Target, the type VI secretion system-associated protein TagF from Paracoccaceae (possibly a single domain of it): MAEGMTGFHGKLPVAGDFLTRGLPSGFAAFWDGWAARHLARREDWPEGGLRLRLASGGRVAAGVAVPGADRVGRRFPLAAFLIAADLPGPPGLDPWCDAAFALLRRAQEDGLMPEELDERLQGLAPPDAAGEGSASGSMQLWSRGRPAAACDPGNPQEALDRLFSCS

Starting design, an 89-residue minibinder: NRLLEAVERLAEEEGEDGYREVYELFEELFEELGIDNDIEFLFADDEELEEILEGYTPEQREAVEEYLDFFEYRRSGRFPRELLERLRR

Folding the sequences together gives this model.
Amino acid sequence: MAEGMTGFHGKLPVAGDFLTRGLPSGFAAFWDGWAARHLARREDWPEGGLRLRLASGGRVAAGVAVPGADRVGRRFPLAAFLIAADLPGPPGLDPWCDAAFALLRRAQEDGLMPEELDERLQGLAPPDAAGEGSASGSMQLWSRGRPAAACDPGNPQEALDRLFSCS
Amino acid sequence: NRLLEAVERLAEEEGEDGYREVYELFEELFEELGIDNDIEFLFADDEELEEILEGYTPEQREAVEEYLDFFEYRRSGRFPRELLERLRR
């Protein structure tokens, strides 16, 4: 994917500090604040991670987040993102999300260094580019293979409550 | 000054609740100032960000700079001297 950006943010077991790679500063700050407010205290994460699609200003981010912890066990989500001018809807993103999820879990289990995780994420096969337009500021949240829930990024609680509940 | 007090407490005793509190206060500040932080600079690189900030009022620009300085403090763990200096003005 020559035109897109791929990166990650969060805590890895091999590191003592937060790690951010390959993301614009504004998005990294937004995600960190959003995750701190809405995800950091959540339990019972959905199988295959929390998945998201966020459209803003003519670009789209797709992401997958998992529970994470640093070297001393301080918890905070670990998330991988793909940002591009055009991306498919959530069903078309699941293959990329599955692959990214597996890399995040491998990084946690095998102790991948940040540079290796970054390199492997950039090597993932890109999703198909046959996306449909999305309204700027729209957010969709889902778990693997399930329908997406639309929400306002500023008010995600109802959607998150459904996704993190044990049905 | 609620923001200043929250950052001072966080710098003295770090914890996830403290970071969350500061982010909540920034969200309130952005709403008060009319900044839509989930749209305008979300995917901007450094050059795009400077261009966006040129169109902001001085108060809006300072708030965004404080927010990004706070993220850098969060990310690096380094004492937030410059952020505190901005907030104390």
């Amino acid at each position: 994917m020559a035109e897109g950006m791929t990166g990650f943010h969060g805590k890895l077991p091999v590191a003592g500090d937060f790690l951010t790679r390959g993301l614009p500063s504004g998005f990294a700050a937004f995600w960190d604040g959003w995750a701190a407010r809405h995800l950091a205290r959540r339990e019972d994460w959905p199988e295959g991670g929390l998945r998201l699609r966020l459209a803003s200003g003519g670009r789209v981010a797709a992401g997958v987040a998992v529970p994470g912890a640093d070297r001393v066990g301080r918890r905070f989500p670990l998330a991988a993102f793909l940002i591009a001018a055009d991306l498919p809807g959530p069903p078309g993103l699941d293959p990329w999300c599955d692959a990214a999820f597996a890399l995040l879990r491998r990084a946690q289990e095998d102790g991948l260094m940040p540079e290796e995780l970054d390199e492997r994420l950039q090597g993932l096969a890109p999703p198909d580019a046959a996306g449909e337009g999305s309204a700027s500021g729209s957010m969709q949240l889902w778990s693997r293979g399930r329908p997406a829930a639309a929400c306002d990024p500023g008010n995600p609680q109802e959607a998150l409550d459904r996704l993190f509940s044990c049905s | 000054n609620r923001l200043l007090e929250a950052v001072e407490r966080l710098a003295e005793e770090e914890g996830e609740d403290g970071y969350r509190e500061v982010y909540e206060l920034f969200e309130e500040l952005f709403e008060e100032l009319g900044i839509d932080n989930d749209i305008e600079f979300l995917f901007a690189d450094d050059e795009e960000l400077e261009e966006i900030l040129e169109g902001y009022t001085p108060e809006q620009r300072e708030a965004v700079e404080e927010y990004l300085d706070f993220f850098e403090y969060r990310r690096s763990g380094r004492f937030p001297r410059e952020l505190l200096e901005r907030l104390r003005r």

The site centred on a helical stretch of the target that presented A29, D32 and R37 to binder helices 2 and 4. Beside it, a binder loop lay across a hydrophobic patch formed by target F27, F30, L54 and I83. All structures and binding outcomes were computed, not measured. Each candidate was made from, and compared with, the best design so far, called the parent sequence. Swaps always refer to binder residues.

## Candidate 1: L68F

L68, in binder helix 4, only grazed target S25 and A29. As a variant of the parent sequence, L68F was predicted to be a stronger binder, and the swap was kept. The ring settled against target S25, G26 and A29, while binder D38 traded a backbone hydrogen bond to target S56 for contact with target F30. The small target residues around the ring probably left space that leucine had not filled.

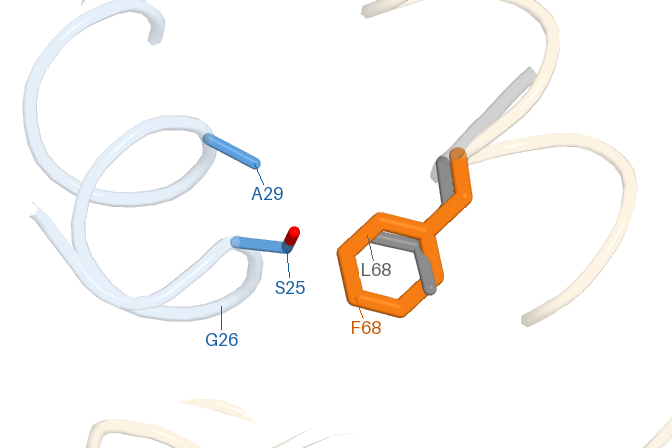
L68F beside target S25, G26 and A29, with the old side chain in gray, the new one in orange and target residues in blue. Only one of the repeated predictions is pictured each time, with dashes for its possible hydrogen bonds; a bond that most other predictions lack is treated as absent in the text.

## Candidate 2: I39Y

I39, in the binder loop, made a backbone hydrogen bond to target S56. Compared with the parent sequence, the binder carrying I39Y showed essentially no change in predicted affinity and was not retained. Tyrosine preserved the bond and added contact with target S56 and G137, which apparently offered a large ring little useful surface.

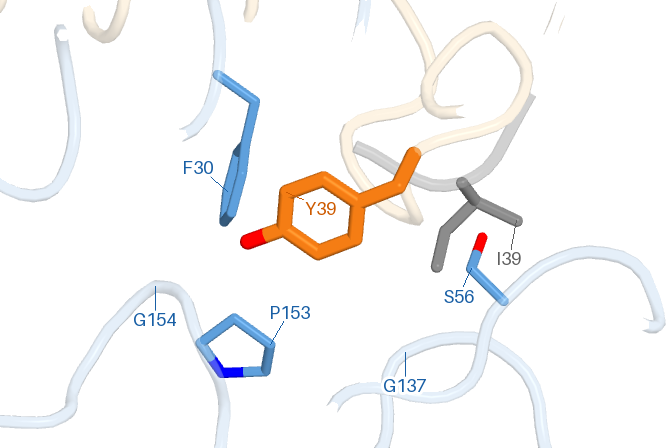
I39Y with target F30, S56, G137, P153 and G154.

## Candidate 3: F71N

F71, in binder helix 4, rested against target H9, A28, A29 and D32. The prediction for F71N was much worse binding, and the parent sequence stood. Asparagine still touched A29 and formed a hydrogen bond to D32, but no longer reached H9 or A28. The new polar bond seemingly could not replace the surface buried by the ring.

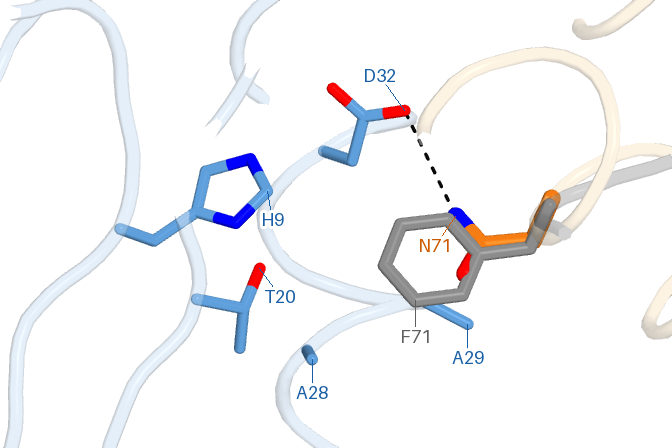
F71N with target H9, T20, A28, A29 and D32.

## Candidate 4: R74Q

Binder R74, further along helix 4, lay against target F18 and formed a salt bridge with target D32. Relative to the parent sequence, R74Q was expected to bind far worse and was discarded. The complex could not be modelled reliably, so the contacts of glutamine were unknown. Losing both the charge and the broad, flat end of arginine was a plausible cause.

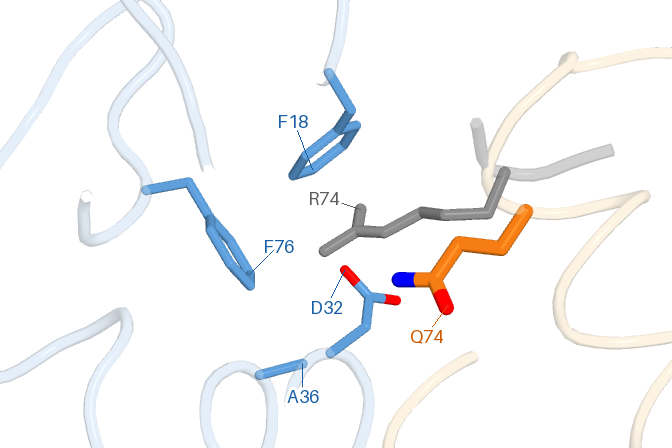
Binder swap R74Q with target F18, D32, A36 and F76.

## Candidate 5: F41V

F41, in the binder loop, made only marginal contact with target G26. The F41V variant was modelled as a weaker binder than the parent sequence and was dropped. Valine met G26 just as lightly, but binder D38 lost contact with target F30, and binder F68 with target S25. These remote changes suggested that the ring helped position other parts of the binder.

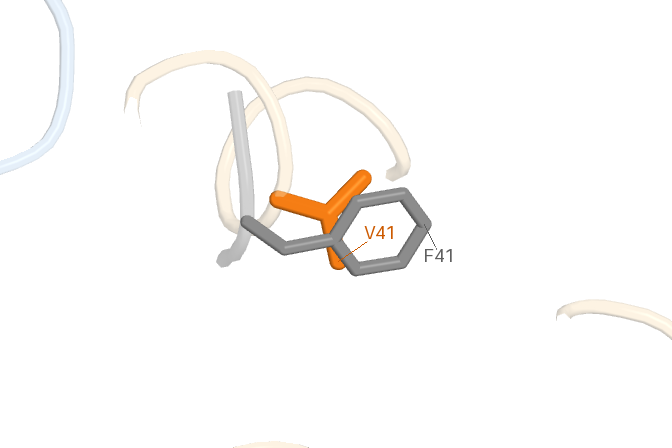
F41V, with no target residue near enough to be drawn.

## Candidate 6: R74Y

R74Y replaced the binder arginine that touched target F18 and paired with target D32. In comparison to the parent sequence, this candidate showed a large loss of predicted affinity and was set aside. Tyrosine lay against both residues but made no polar bond to D32. Covering that carboxylate without giving it a partner was probably costly.

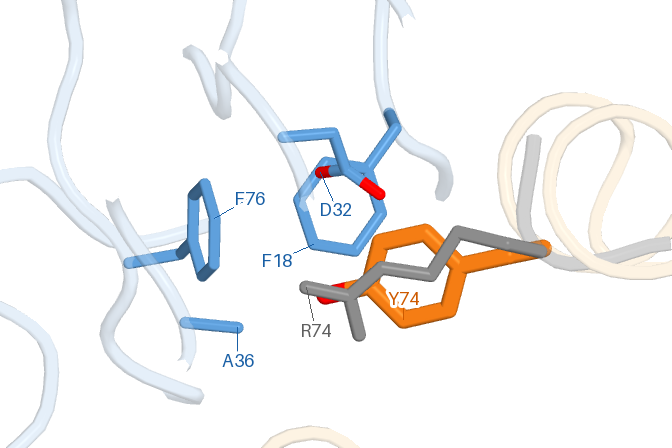
Binder swap R74Y with target F18, D32, A36 and F76.

## Candidate 7: R20A

R20, in binder helix 2, contacted target A36 and R37, with its charge close to target R41. For R20A, the prediction was better binding, and the swap was carried forward. Alanine still touched A36 and R37. Binder E16 gained contact with target F76, whereas binder Y23 and D38 parted from target A36 and F30, respectively. The likely benefit was relief of repulsion at a positively charged part of the target.

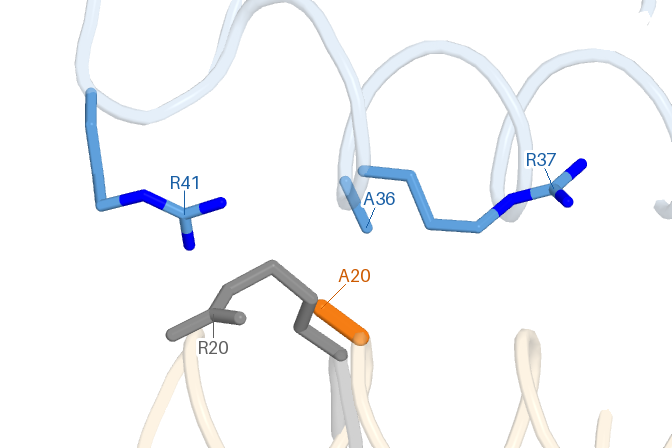
R20A with target A36, R37 and R41.

## Candidate 8: I39E

Binder I39 now only brushed target S56. Relative to the parent sequence, I39E was expected to bind about the same and was not adopted. Glutamate formed a hydrogen bond to target S136, which may have been worth little more than the bonds to water that it replaced.

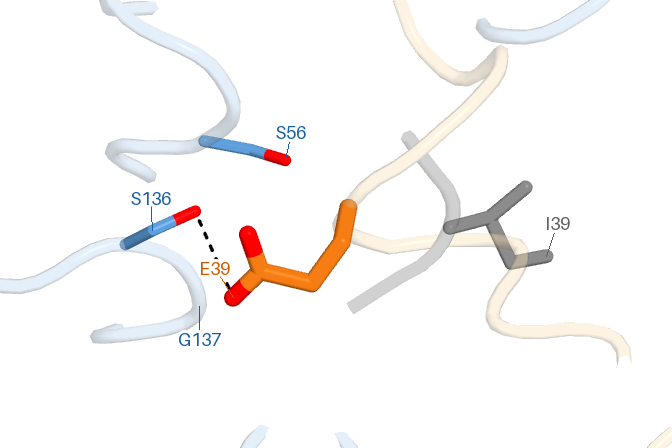
I39E with target S56, S136 and G137.

## Candidate 9: R74H

Binder R74 still leaned on target F18 and held its salt bridge with target D32. As a variant of the parent sequence, R74H was computed to be a stronger binder and became the new parent. Histidine hydrogen-bonded to D32 and touched both F18 and target F76. Binder Y23, F43 and R75 gained contact with target A36, V60 and F18, respectively, while binder E16 and A20 lost target F76 and A36.

The position thus appeared to favor a polar bond to D32 combined with a broad, flat face. Arginine and histidine supplied both, whereas tyrosine lacked the bond and glutamine had only a small amide to offer.

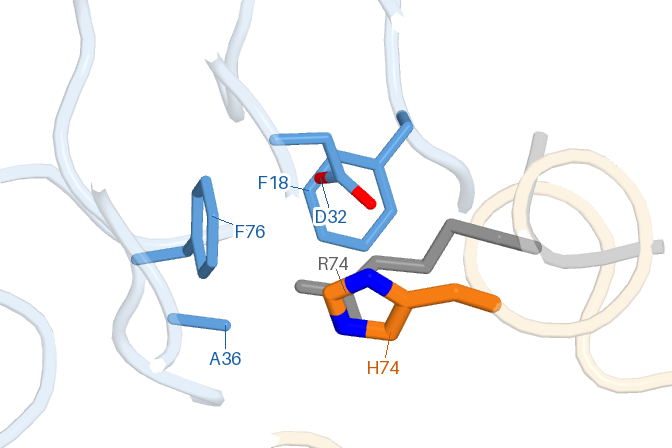
Binder swap R74H with target F18, D32, A36 and F76.

## Candidate 10: I39E and L42A

In the binder loop, I39 skimmed target S56 and S136, while L42 sat against target F27, F30 and L54 and shared a main-chain hydrogen bond with F27. The binder carrying I39E and L42A showed no clear change in predicted affinity, so the parent sequence remained. Glutamate again bonded to S136, and alanine kept the main-chain bond but packed only against F30. Binder E24 gained packing against target R37, and binder F68 lost target S25. Binder F43 picked up target L54, perhaps compensating for the missing leucine.

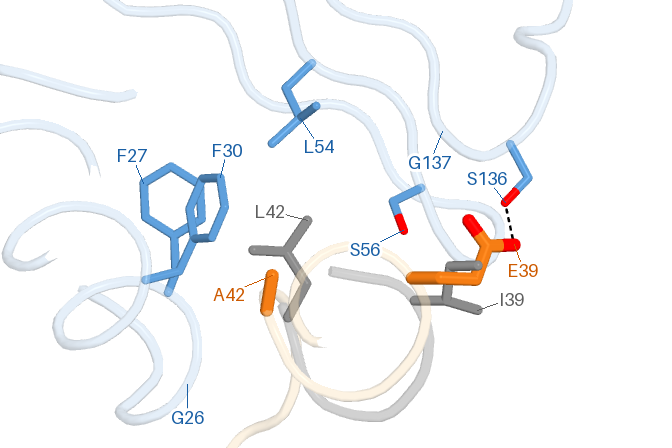
L42A and I39E with target residues including F27, F30, L54, S56 and S136.

## Candidate 11: E24D and D38I

E24, in binder helix 2, formed a salt bridge with target R37, and binder D38 touched target F30 and made a backbone hydrogen bond to target S56. Together, E24D and D38I were predicted to improve binding, and both entered the parent sequence. Aspartate maintained the salt bridge, and isoleucine retained the earlier contacts while reaching target P153. A nonpolar side chain plausibly suited F30 and P153 better than a carboxylate, but neither swap was tested alone.

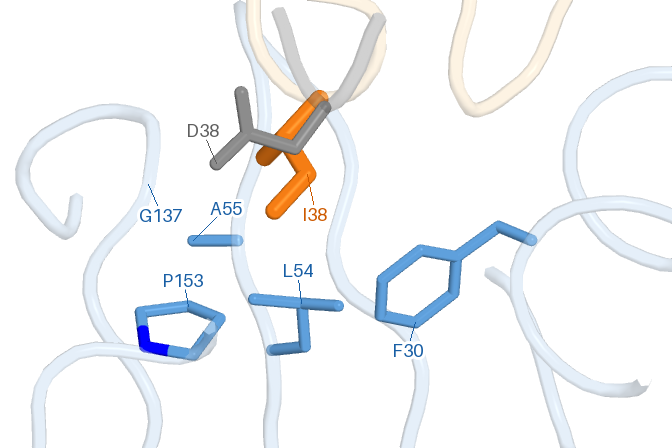
D38I with target F30, L54, A55, G137 and P153.

## Candidate 12: E14N and F71L

E14, in a binder loop preceding helix 2, formed a salt bridge with the target's own R74, and binder F71 covered target H9, A28, A29 and D32. Relative to the parent sequence, E14N with F71L was expected to bind far worse, and neither was kept. No dependable model of the complex emerged. Removal of the charge, the ring or both could have been responsible.

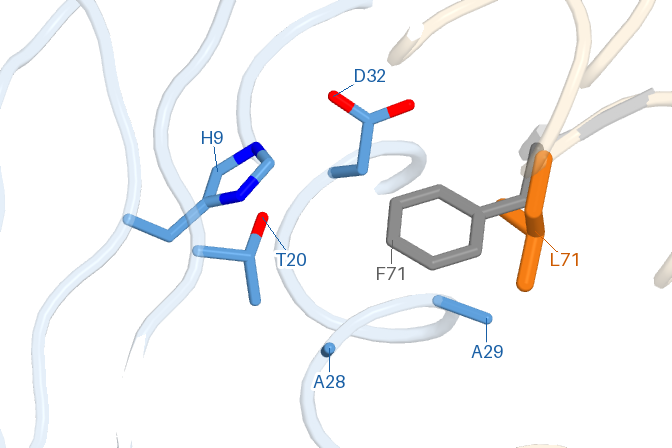
F71L laid onto the pose of the earlier design, with target H9, T20, A28, A29 and D32.

## Candidate 13: F41L

Binder F41 still scarcely met target G26. The F41L variant was predicted to be a much weaker binder than the parent sequence and was rejected. Leucine's contact with G26 was equally faint. Binder I38 and I39 lost contact with target P153 and S136, and binder Y67 lost its hydrogen bond to the backbone of target F30, although I39 gained a backbone bond to target S56. As with valine, an indirect effect seemed likely, since the local contacts did not explain the loss.

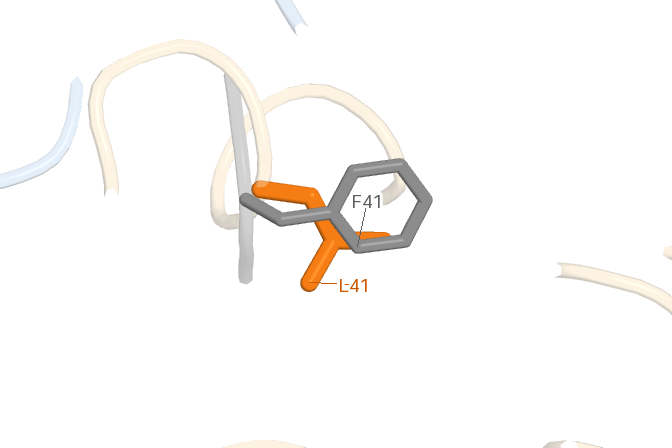
F41L, with no target residue within drawing distance.

## Candidate 14: F71Y

F71Y added a hydroxyl to the binder ring that faced target H9, A28, A29 and D32. Compared with the parent sequence, this candidate showed about the same computed affinity, and phenylalanine stayed. Tyrosine gave up H9, held the other contacts and hydrogen-bonded to target T20. Alongside the asparagine result, this suggested that the aromatic ring mattered more than an added polar bond.

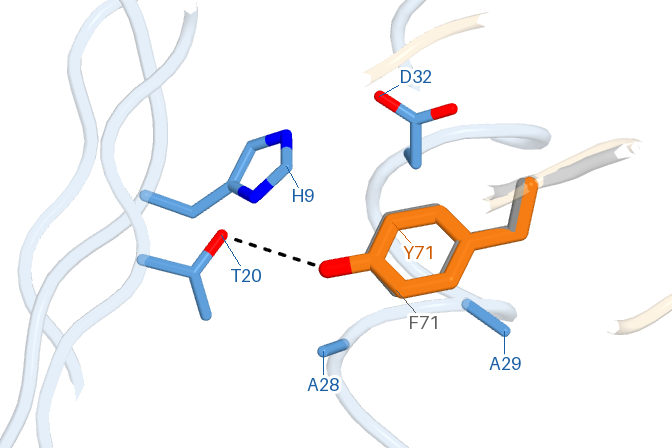
F71Y with target H9, T20, A28, A29 and D32.

## Candidate 15: F41W

F41W enlarged the binder ring that lightly touched target G26. The prediction was essentially unchanged binding, and the swap was not taken forward. Tryptophan met G26 more fully, and binder I39 gained a backbone hydrogen bond to target S136. Binder A44 and D46 lost hydrogen bonds to target G26 and S25, respectively, and binder E27 stopped packing against target R37. Unlike valine or leucine, another aromatic residue could apparently take over the role of phenylalanine.

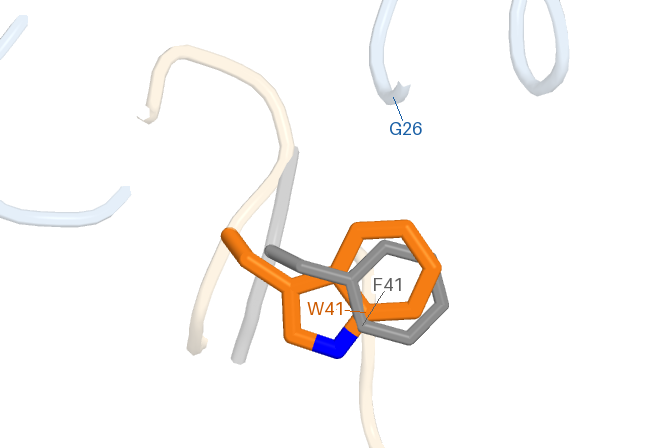
F41W with target G26.

## Candidate 16: E14Y and A44I

Binder E14 paired with target R74, and A44, in the binder loop, made main-chain hydrogen bonds with target S25 and G26. Relative to the parent sequence, E14Y with A44I was expected to bind worse and was not retained. Tyrosine touched target R74 without a salt bridge, and isoleucine lost the main-chain bonds and merely grazed target P24. Binder I38 lost its hold on target F30, S56 and P153, while binder I39 engaged F30, S56 and target G137. Bulk at position 44 may have shifted the loop, but its effect could not be separated from that of the lost charge.

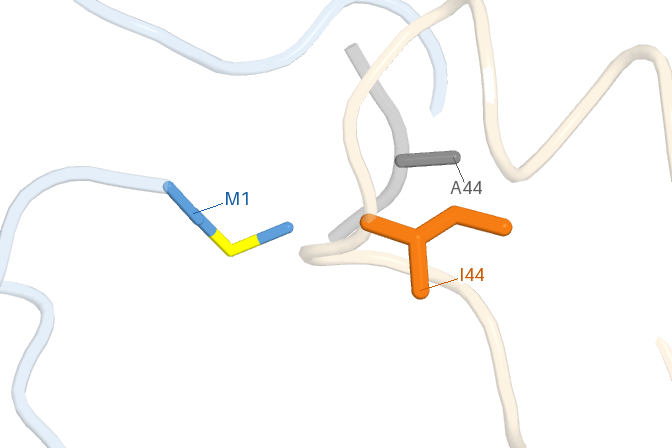
A44I with target M1.

## The resulting design

The best design overall was candidate 11: NRLLEAVERLAEEEGEDGYAEVYDLFEELFEELGIDNIIEFLFADDEELEEILEGYTPEQREAVEEYFDFFEYHRSGRFPRELLERLRR

It carried R20A, E24D, D38I, L68F and R74H, had a confidently modelled interface, and was predicted to bind far better than the starting design.

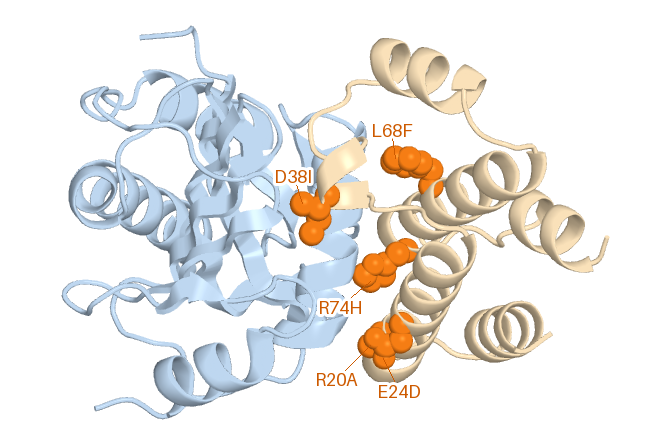
The whole final complex, with the target in pale blue, the binder in pale orange and side chains that differ from the start as orange spheres.

## What the predictions favored

On binder helix 4, the predictions favored aromatic rings over the target's small residues: phenylalanine at 68, and phenylalanine or tyrosine at 71. Histidine did best at 74, bonding to target D32 beside target F18 and F76. On helix 2, Y23 also bonded to D32, acidic residues at 17, 24 and 27 paired with target R41 and R37, and a small, neutral residue was preferred at 20.

In the binder loop, nonpolar residues at 38, 42 and 43 covered the hydrophobic patch, secured by backbone hydrogen bonds, although alanine was tolerated at 42 alongside I39E. Position 39 accepted varied chemistry, whereas 41 called for an aromatic ring despite its slight contact with the target.

The predictions argued against arginine at binder position 20, aliphatic residues at 41, asparagine at 71, and glutamine or tyrosine at 74. Less certainly, because the evidence came from paired swaps, they also favored keeping an acidic residue at 14 and a small one at 44.